Nanobody design against a helical surface of 5-carboxymethyl-2-hydroxymuconate isomerase

The site on bacterial 5-carboxymethyl-2-hydroxymuconate isomerase posed a problem of mixed chemistry. Its two helices presented small residues, mostly alanine and threonine, beside long, charged glutamates and arginines, and a binder had to accommodate both. All structures and binding changes described here were computed, and none was confirmed by measurement.

Target sequence: MPHLTIEYSANLPHYPEAETLTALNATLCAHPQVQDEADLKTRFIVADSFEIGTAPANRAFVHAQLRLLAGRTPEAKTELAGRIAAVLRERTPRPQGVMVQLSVEIVDMDRPSYVKERL

Starting nanobody sequence: EVQLVESGGGLVQPGRSLTLSCAASGFTISDYLMTWYRQAPGKQRELVAFIFGKSTYYADSVKGRFTISRDNAKNSIYLQMNSLRPEDTALYYCAALDIRGSPYSRYQQYWGQGTQVTVSS

A model of the two together, with the target as the first chain:
Amino acid sequence: MPHLTIEYSANLPHYPEAETLTALNATLCAHPQVQDEADLKTRFIVADSFEIGTAPANRAFVHAQLRLLAGRTPEAKTELAGRIAAVLRERTPRPQGVMVQLSVEIVDMDRPSYVKERL
Amino acid sequence: EVQLVESGGGLVQPGRSLTLSCAASGFTISDYLMTWYRQAPGKQRELVAFIFGKSTYYADSVKGRFTISRDNAKNSIYLQMNSLRPEDTALYYCAALDIRGSPYSRYQQYWGQGTQVTVSS
């Protein structure tokens, strides 16, 4: 059931998307909290239109959101977020003169209303 | 051939320290996300700590007491366990996951056989 979305600002050049998606799936699927590897859906979204704060500064972001069905402990969520952050920290471009902010969050999905089907 | 060999487990009194080692062969650990797991009897395997690049992580139950480290020259990781408690009693496993590979290669996770840590009077 996991959905992992990574958004980043378009001013991060040459983001190694394919390698990063593979690494994120590998680390999440190896984690005890992920039971069915085929259910993990990971994707990048590039923010072509973005603004960070109000100051005229060269700023970028990368933000990951992992959506999971509710019921995991705070410790398990922290472990998963830590793995995602470690991969993104190693792979996010750091252009000279750009302050890049990295964030990761885990979001519970509502179990009674979640629908999944194979078509 | 890829191998991970844990050592350093044993019987120890509460409040004491142990250092676990995990020696890797067949691959270079600097390219891997290296993890310590543990499993107590009748419980699910849990993550204790990991190290990747400059990033480390600790489970809340061990934070401040345990330290993971890597020695690239010895191709090994370590777990320094201080202030040991009876609830730290478990079989401790080392695991390696290749997350620096190309998008066209299969990522593999490798496991050691484990080393027993027993904390009791």
């Amino acid at each position: 059931m996991p959905h992992l979305t990574i958004e980043y600002s378009a001013n991060l050049p040459h983001y190694p998307e394919a390698e990063t998606l593979t690494a994120l799936n590998a680390t999440l699927c190896a984690h005890p909290q992920v039971q069915d590897e085929a259910d993990l859906k990971t994707r990048f979204i590039v923010a072509d239109s973005f603004e960070i704060g109000t100051a005229p500064a060269n700023r970028a972001f990368v933000h990951a959101q992992l959506r999971l069905l509710a019921g995991r402990t705070p410790e398990a969520k922290t472990e998963l977020a830590g793995r995602i952050a470690a991969v993104l920290r190693e792979r996010t471009p750091r252009p000279q003169g750009v302050m890049v902010q990295l964030s990761v969050e885990i979001v519970d999905m509502d179990r009674p209303s979640y629908v999944k089907e194979r078509l | 051939e890829v191998q991970l060999v844990e050592s350093g487990g044993g019987l120890v009194q509460p409040g004491r320290s142990l250092t676990l080692s995990c020696a890797a062969s067949g691959f270079t650990i600097s390219d891997y996300l290296m993890t310590w797991y543990r499993q107590a009897p009748g419980k699910q395997r849990e993550l204790v700590a990991f190290i990747f690049g400059k990033s480390t992580y600790y489970a809340d139950s061990v934070k401040g007491r345990f330290t993971i480290s890597r020695d690239n020259a010895k191709n090994s990781i370590y777990l320094q366990m201080n202030s040991l408690r009876p609830e730290d009693t478990a079989l401790y496993y080392c695991a390696a996951l290749d997350i620096r590979g190309s998008p066209y290669s299969r990522y593999q996770q490798y496991w050691g056989q484990g080393t027993q840590v027993t904390v009791s009077s």

Residues were numbered sequentially along each chain, without an antibody numbering scheme. Initially, Leu97, Ile99 and Tyr107 of the nanobody's CDR3 loop lay against the target helix bearing Thr22 to Ala30. Phe50, Phe52, Ser55 and Tyr57 of CDR2 met the helix bearing Glu75 to Arg91, and framework Tyr37 hydrogen bonded to target Arg83. Each design was made by mutating the best nanobody so far, termed the parent, and was compared with it.

For the first design, glycine 101 to arginine with proline 103 to alanine, the predicted verdict was an impaired binder. In the parent's CDR3, Gly101 only grazed target Glu19 and Arg91, and Pro103 had no consistent contact. The design could not be placed reliably on the target, so altered loop shape was only a possible explanation.

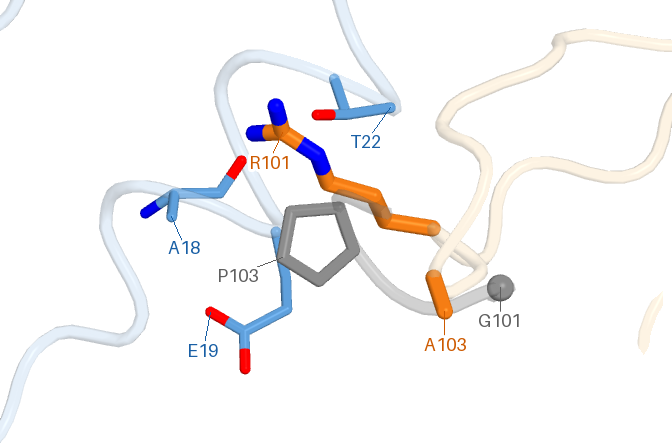
Glycine 101 to arginine on the parent's pose, with the old residue gray, the new side chain orange, and target Ala18, Glu19 and Thr22 blue. Each close-up shows one of several predicted models, with close polar atoms joined by dashes; some don't hold up in repeat predictions, and the text doesn't count them.

Phenylalanine 50 to histidine with tyrosine 107 to phenylalanine was predicted to make binding weaker. Phe50 had covered target Gly82, Arg83 and Ala86, while Tyr107 had rested on target Thr22 and Ala26. No dependable binding geometry emerged. A polar imidazole may have suited the glycine and alanine surface less well than a phenyl ring, although the mutations were not separated.

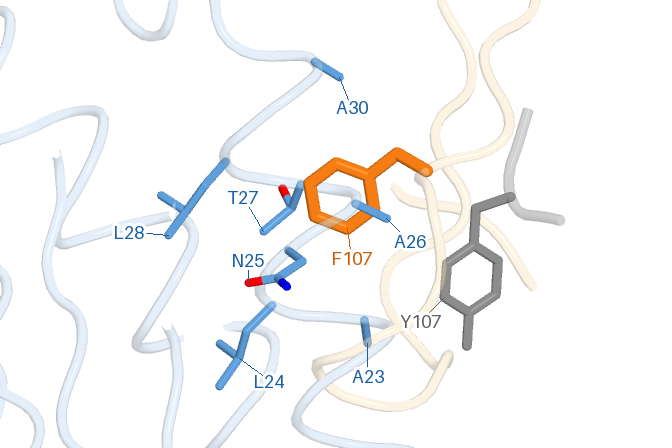
Tyrosine 107 to phenylalanine on the parent's pose, near target Ala23, Ala26, Thr27 and Ala30.

With isoleucine 99 to valine and glutamine 108 to proline, modelled binding deteriorated relative to the parent. Ile99 had touched target Ala23 and Ala26 and made a backbone hydrogen bond to target Arg91, whereas Gln108 had no stable partner. The new arrangement was uncertain. Valine removed a carbon from a packing side chain and proline restricted the backbone, and either could have been costly.

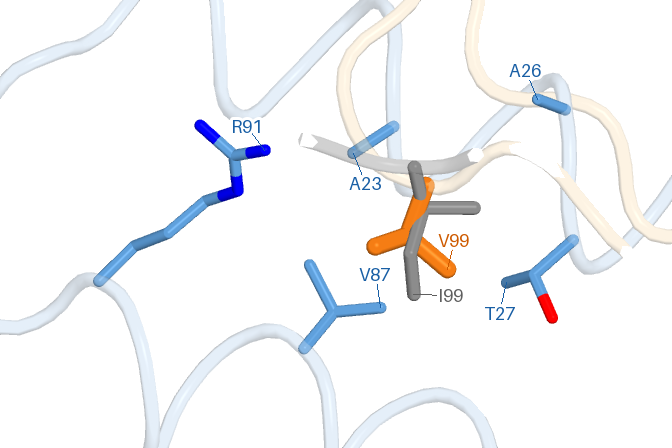
Isoleucine 99 to valine on the parent's pose, near target Ala23, Ala26 and Arg91.

Mutating glycine 101 to proline sent predicted affinity up, and this design became the parent. Like glycine, Pro101 only brushed target Glu19 and Arg91, although elsewhere binder Asp60 gained a backbone hydrogen bond to target Glu75. The local contacts did not explain the gain. Proline may have stiffened CDR3 in a useful conformation, lowering the cost of ordering the loop.

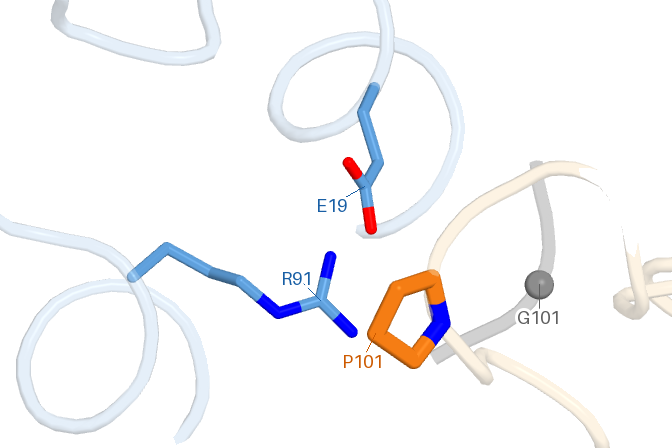
Glycine 101 to proline, with target Glu19 and Arg91.

As a variant of this parent, phenylalanine 50 to asparagine was a far weaker binder in the calculation. The ring that had lain across target Gly82, Arg83 and Ala86 was gone, and no credible complex was obtained. Glycine and alanine leave a shallow patch on a helix that a broad, nonpolar ring can cover, and a short, polar amide probably could not substitute.

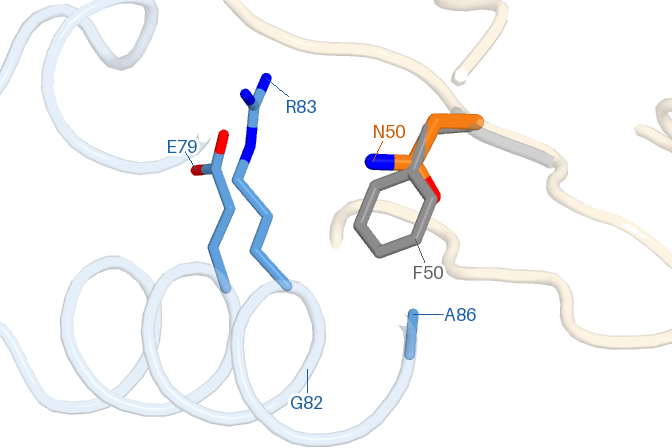
Phenylalanine 50 to asparagine on the parent's pose, near target Gly82, Arg83 and Ala86.

For phenylalanine 52 to arginine with tyrosine 57 to arginine, the computed verdict was a severely impaired binder. Phe52 had contacted target Ala86, Val87 and Glu90, and Tyr57 target Thr78 and Glu79. Although each arginine had a glutamate nearby, the design found no settled position, suggesting that complementary charge could not replace the aromatic packing.

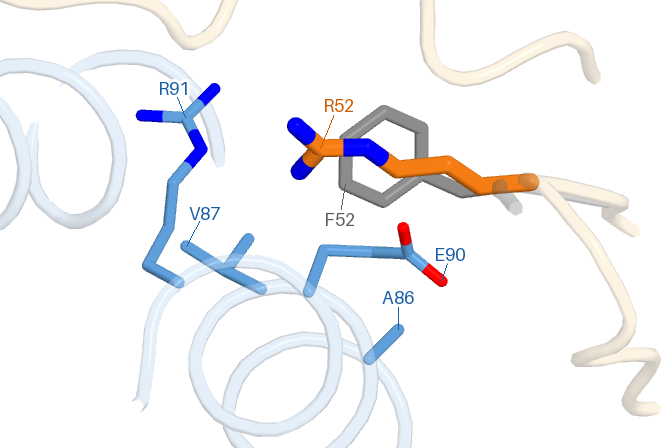
Phenylalanine 52 to arginine on the parent's pose, near target Ala86, Val87 and Glu90.

Tyrosine 57 to alanine was predicted to weaken binding. Tyr57 had rested against target Thr78 and Glu79, but Ala57 kept no lasting contact, and the backbone hydrogen bond from binder Asp60 to target Glu75 also disappeared. A methyl group was apparently too short to reach this part of the helix.

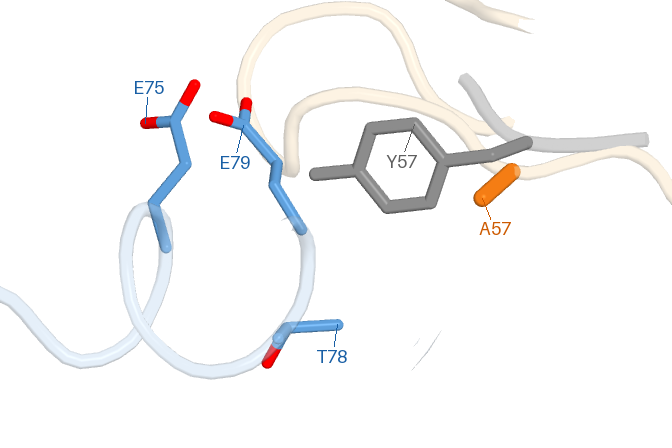
Tyrosine 57 to alanine, with target Glu75, Thr78 and Glu79.

With glycine 53 to histidine and leucine 97 to phenylalanine, modelled binding deteriorated sharply. Gly53 had scarcely reached target Glu90, while Leu97 had fitted against target Ala26, Thr27 and Ala30. Both mutations added bulk and may have crowded the interface, but without a trustworthy structure neither could be singled out.

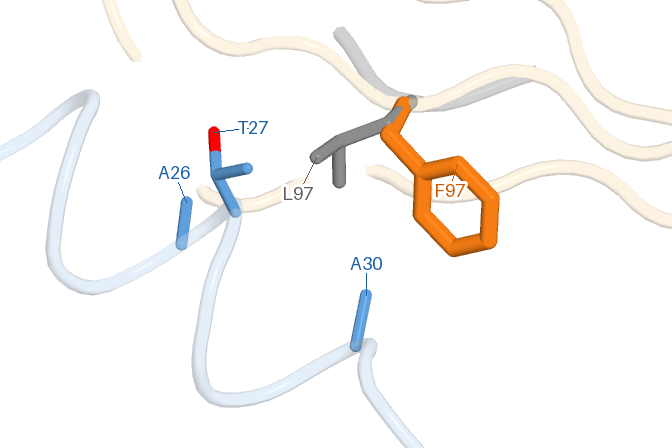
Leucine 97 to phenylalanine on the parent's pose, near target Ala26, Thr27 and Ala30.

Leucine 33 to phenylalanine with tyrosine 57 to leucine raised predicted affinity, and both mutations were carried forward. In CDR1, Leu33 had only skimmed target Thr27, whereas Phe33 pressed against target Thr27 and Arg83, spanning the helices. Leu57 kept the contact with target Glu79 and exchanged Thr78 for Gly82. The new packing seemingly outweighed the loss of binder Tyr37's contact with target Pro32 and of binder Asp60's backbone hydrogen bond to target Glu75.

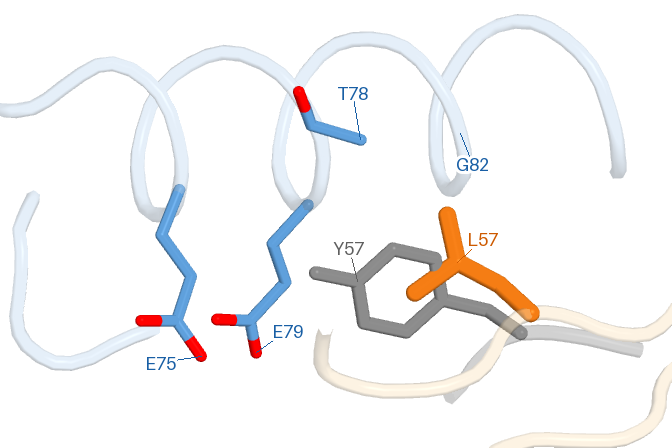
Tyrosine 57 to leucine, with target Glu75, Thr78, Glu79 and Gly82.

The design combining leucine 57 to phenylalanine and isoleucine 99 to leucine was a stronger binder in the model and became the parent. Phe57 recovered target Thr78 while retaining Glu79 and Gly82. Ile99 had by then been touching target Ala23, with its backbone bonded to target Arg91; Leu99 gave up that bond but spread across target Ala23, Ala26 and Thr27. Binder Pro101 and Tyr107 gained contacts with target Thr22 and Cys29, respectively, while Phe33 left target Thr27. Broader coverage of both helices plausibly accounted for the joint gain.

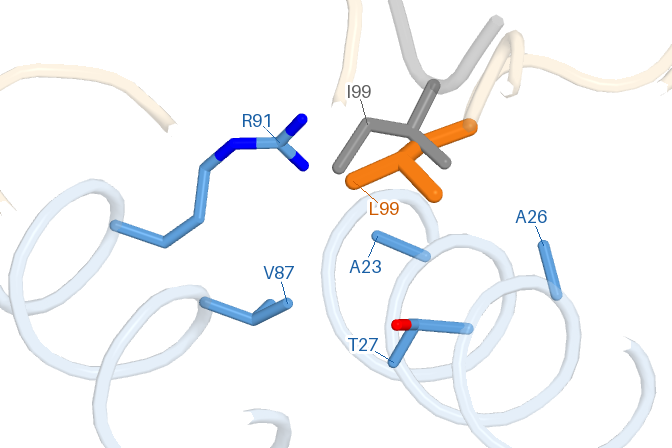
Isoleucine 99 to leucine, with target Ala23, Ala26, Thr27 and Arg91.

For phenylalanine 50 to glutamine, the predicted verdict was a greatly impaired binder. Removing the ring from target Gly82, Arg83 and Ala86 left no well-defined complex. Glutamine is longer than asparagine yet also caused a large loss, suggesting that this position needed a nonpolar face as well as reach.

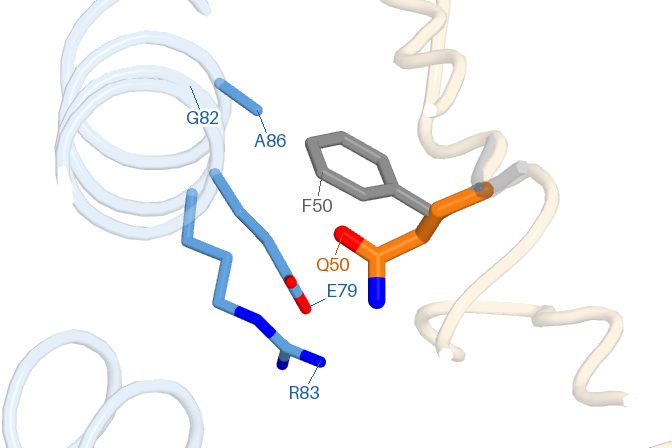
Phenylalanine 50 to glutamine on the parent's pose, near target Gly82, Arg83 and Ala86.

Phenylalanine 33 to histidine with phenylalanine 57 to glutamine was predicted to make binding much weaker. Phe33 had leaned on target Arg83, and Phe57 on target Thr78, Glu79 and Gly82. The new contacts could not be assigned. Both replacements were more polar, and burying them may have cost interactions with water that the target did not repay.

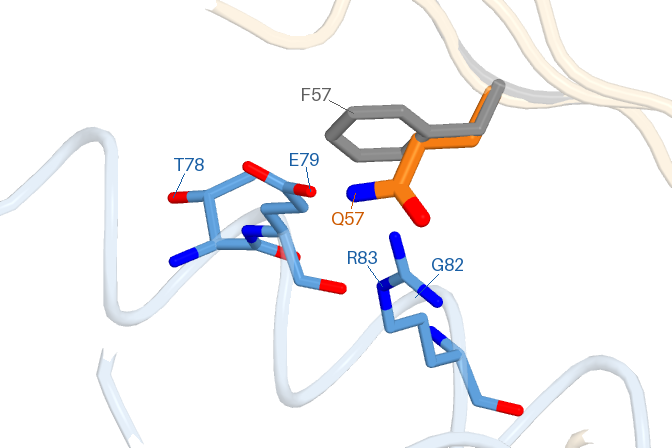
Phenylalanine 57 to glutamine on the parent's pose, near target Thr78, Glu79 and Gly82.

With lysine 54 to glutamate and tyrosine 107 to phenylalanine, computed binding held about steady, and the parent was retained. Lys54 had made a backbone hydrogen bond to target Glu90, which Glu54 only grazed. Phe107 kept the tyrosine's contacts with target Ala26 and Cys29 and added Ala30. A loss and a gain may have cancelled, or both mutations may have mattered little.

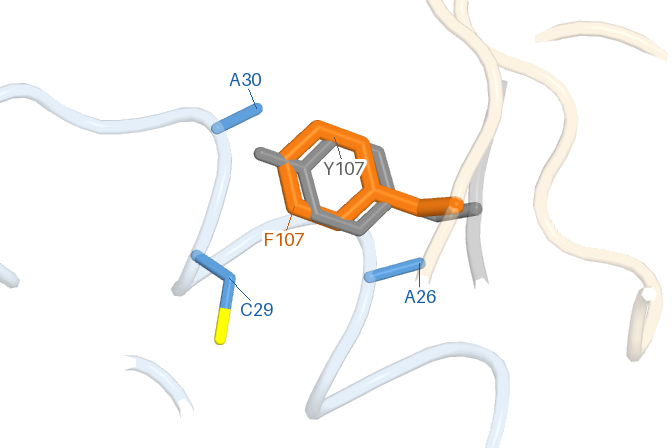
Tyrosine 107 to phenylalanine, with target Ala26, Cys29 and Ala30.

Phenylalanine 33 to tyrosine with leucine 99 to methionine sent predicted affinity steeply down. Phe33 had contacted target Arg83, and Leu99 target Ala23, Ala26 and Thr27. With no reliable placement, the contacts could not explain so large a loss from conservative mutations. The added hydroxyl may have lacked room, or flexible methionine may have fitted less snugly than leucine.

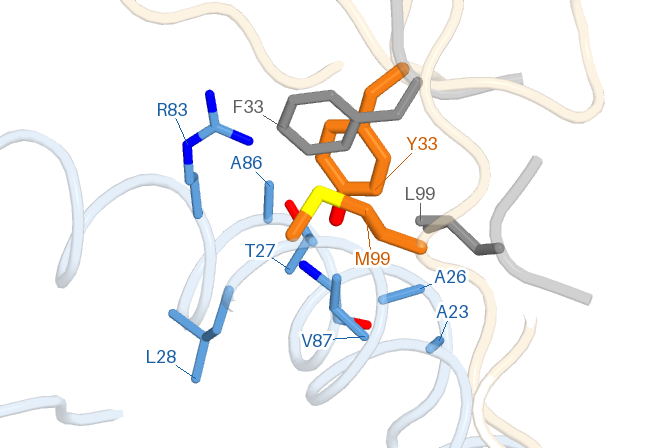
Leucine 99 to methionine and phenylalanine 33 to tyrosine on the parent's pose, near target Ala23, Ala26, Thr27 and Arg83.

The design carrying phenylalanine 52 to tryptophan and phenylalanine 57 to glutamate was a far weaker binder by prediction. Phe52 had sat against target Ala86, Val87 and Glu90, where tryptophan may have been too large. Glutamate would have put a negative charge where Phe57 had covered target Thr78, Glu79 and Gly82, inviting repulsion from Glu79. Both explanations remained tentative because the binding geometry was unresolved.

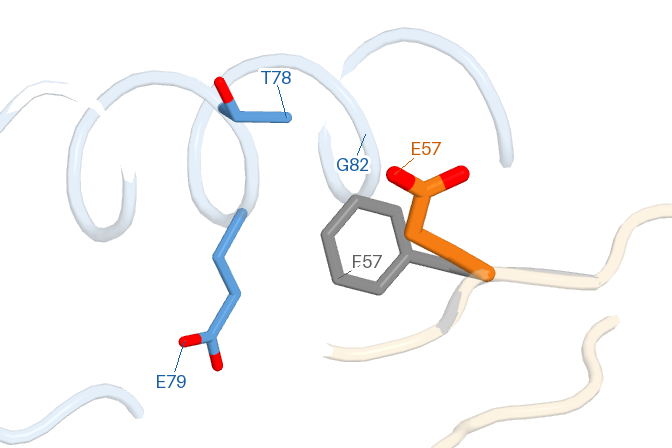
Phenylalanine 57 to glutamate on the parent's pose, near target Thr78, Glu79 and Gly82.

For serine 105 to glycine with tyrosine 107 to isoleucine, the computed verdict was an improved binder, and both mutations were kept. Neither residue at binder position 105 engaged the target consistently. Tyr107 had touched target Ala26 and Cys29, whereas Ile107 settled on Cys29 and Ala30. A compact aliphatic side chain may have suited this nonpolar end of the helix, although glycine could also have helped the loop turn.

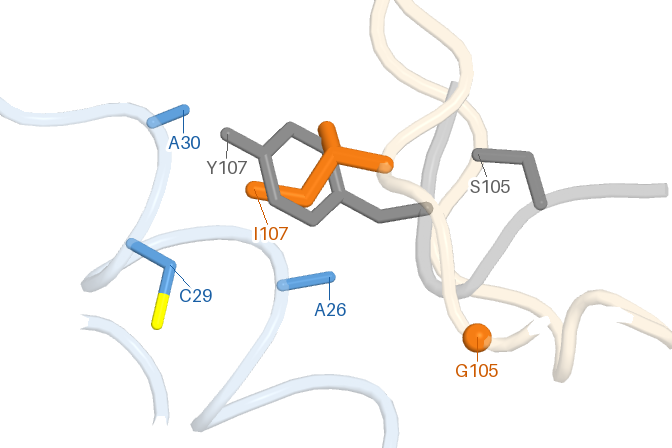
Tyrosine 107 to isoleucine and serine 105 to glycine, with target Ala26, Cys29 and Ala30.

Phenylalanine 50 to tyrosine with phenylalanine 57 to isoleucine was predicted to weaken binding greatly. Tyr50 hydrogen bonded to the backbone of target Gly82 and Arg83 and still lay against Arg83, but lost the packing with Gly82 and Ala86. Ile57 kept target Gly82 but lost Thr78 and Glu79, and binder Tyr37 no longer bonded to target Arg83. The new hydrogen bonds apparently did not make up for these losses.

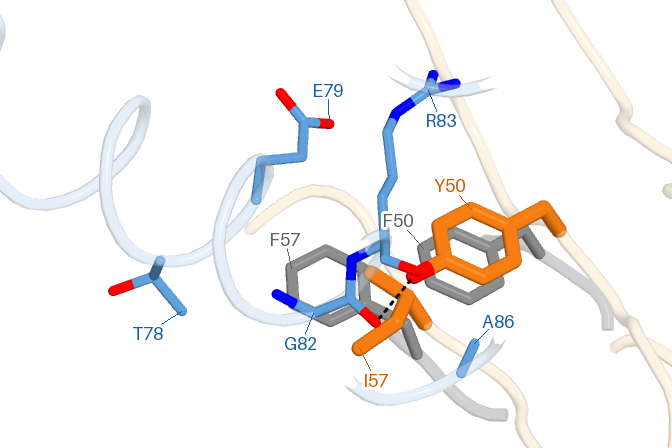
Phenylalanine 50 to tyrosine and phenylalanine 57 to isoleucine, with target Thr78, Glu79, Gly82, Arg83 and Ala86.

With phenylalanine 33 to aspartate and phenylalanine 57 to arginine, modelled binding deteriorated severely. Phe33 had rested on target Arg83 and Phe57 on target Thr78, Glu79 and Gly82, so each replacement could in principle have formed a salt bridge. No convincing complex resulted. Arginine and glutamate also carry hydrocarbon segments, and the rings had probably made use of those surfaces.

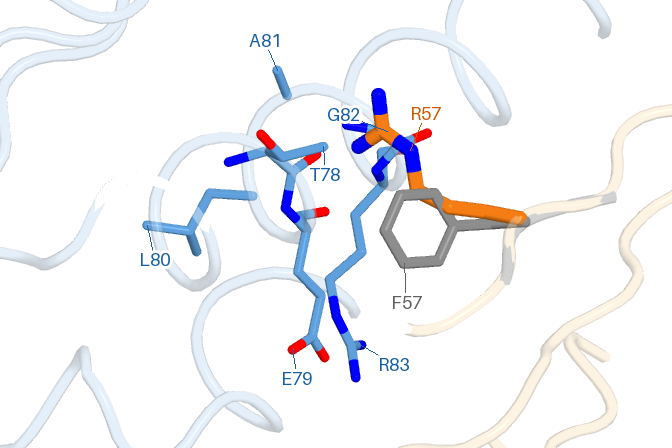
Phenylalanine 57 to arginine on the parent's pose, near target Thr78, Glu79, Gly82 and Arg83.

The best design overall combined leucine 33 to phenylalanine, tyrosine 57 to phenylalanine, isoleucine 99 to leucine, glycine 101 to proline, serine 105 to glycine and tyrosine 107 to isoleucine. It was predicted to bind far better than the starting nanobody, and its interface was modelled with confidence.

Final nanobody sequence: EVQLVESGGGLVQPGRSLTLSCAASGFTISDYFMTWYRQAPGKQRELVAFIFGKSTFYADSVKGRFTISRDNAKNSIYLQMNSLRPEDTALYYCAALDLRPSPYGRIQQYWGQGTQVTVSS

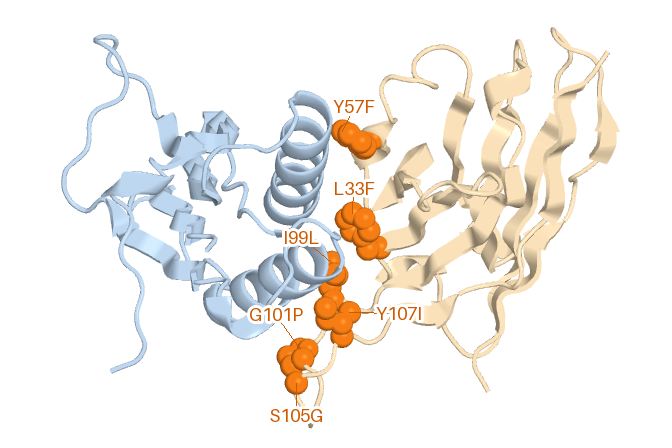
The final complex, with the target pale blue, the binder pale orange and side chains that differ from the start as orange spheres.

Taken together, the predictions favored closely fitted nonpolar side chains on both helices. Along the more charged helix, they favored phenylalanine at binder position 33 against target Arg83, at 50 over Gly82, Arg83 and Ala86, at 52 over Ala86, Val87 and Glu90, and at 57 over Thr78, Glu79 and Gly82. Binder Tyr37 and Ser55 supplied hydrogen bonds to target Arg83 and Arg89, respectively, though neither was varied. On the alanine-rich helix, the predictions favored branched aliphatic residues, namely binder Leu97, Leu99 and Ile107, with Pro101 in the loop. Only positions 50, 57 and 101 were mutated alone, so the other preferences rested on paired mutations.

The predictions argued against polar side chains at binder position 50 and truncation at 57. Less directly, they disfavored polar or charged replacements at 33, 52 and 57, even beside an opposite charge, and designs with larger rings at 52 or 97. The favored binder covered the target's small residues and the hydrocarbon portions of its charged ones, without trading the packing of its rings for prospective salt bridges or hydrogen bonds.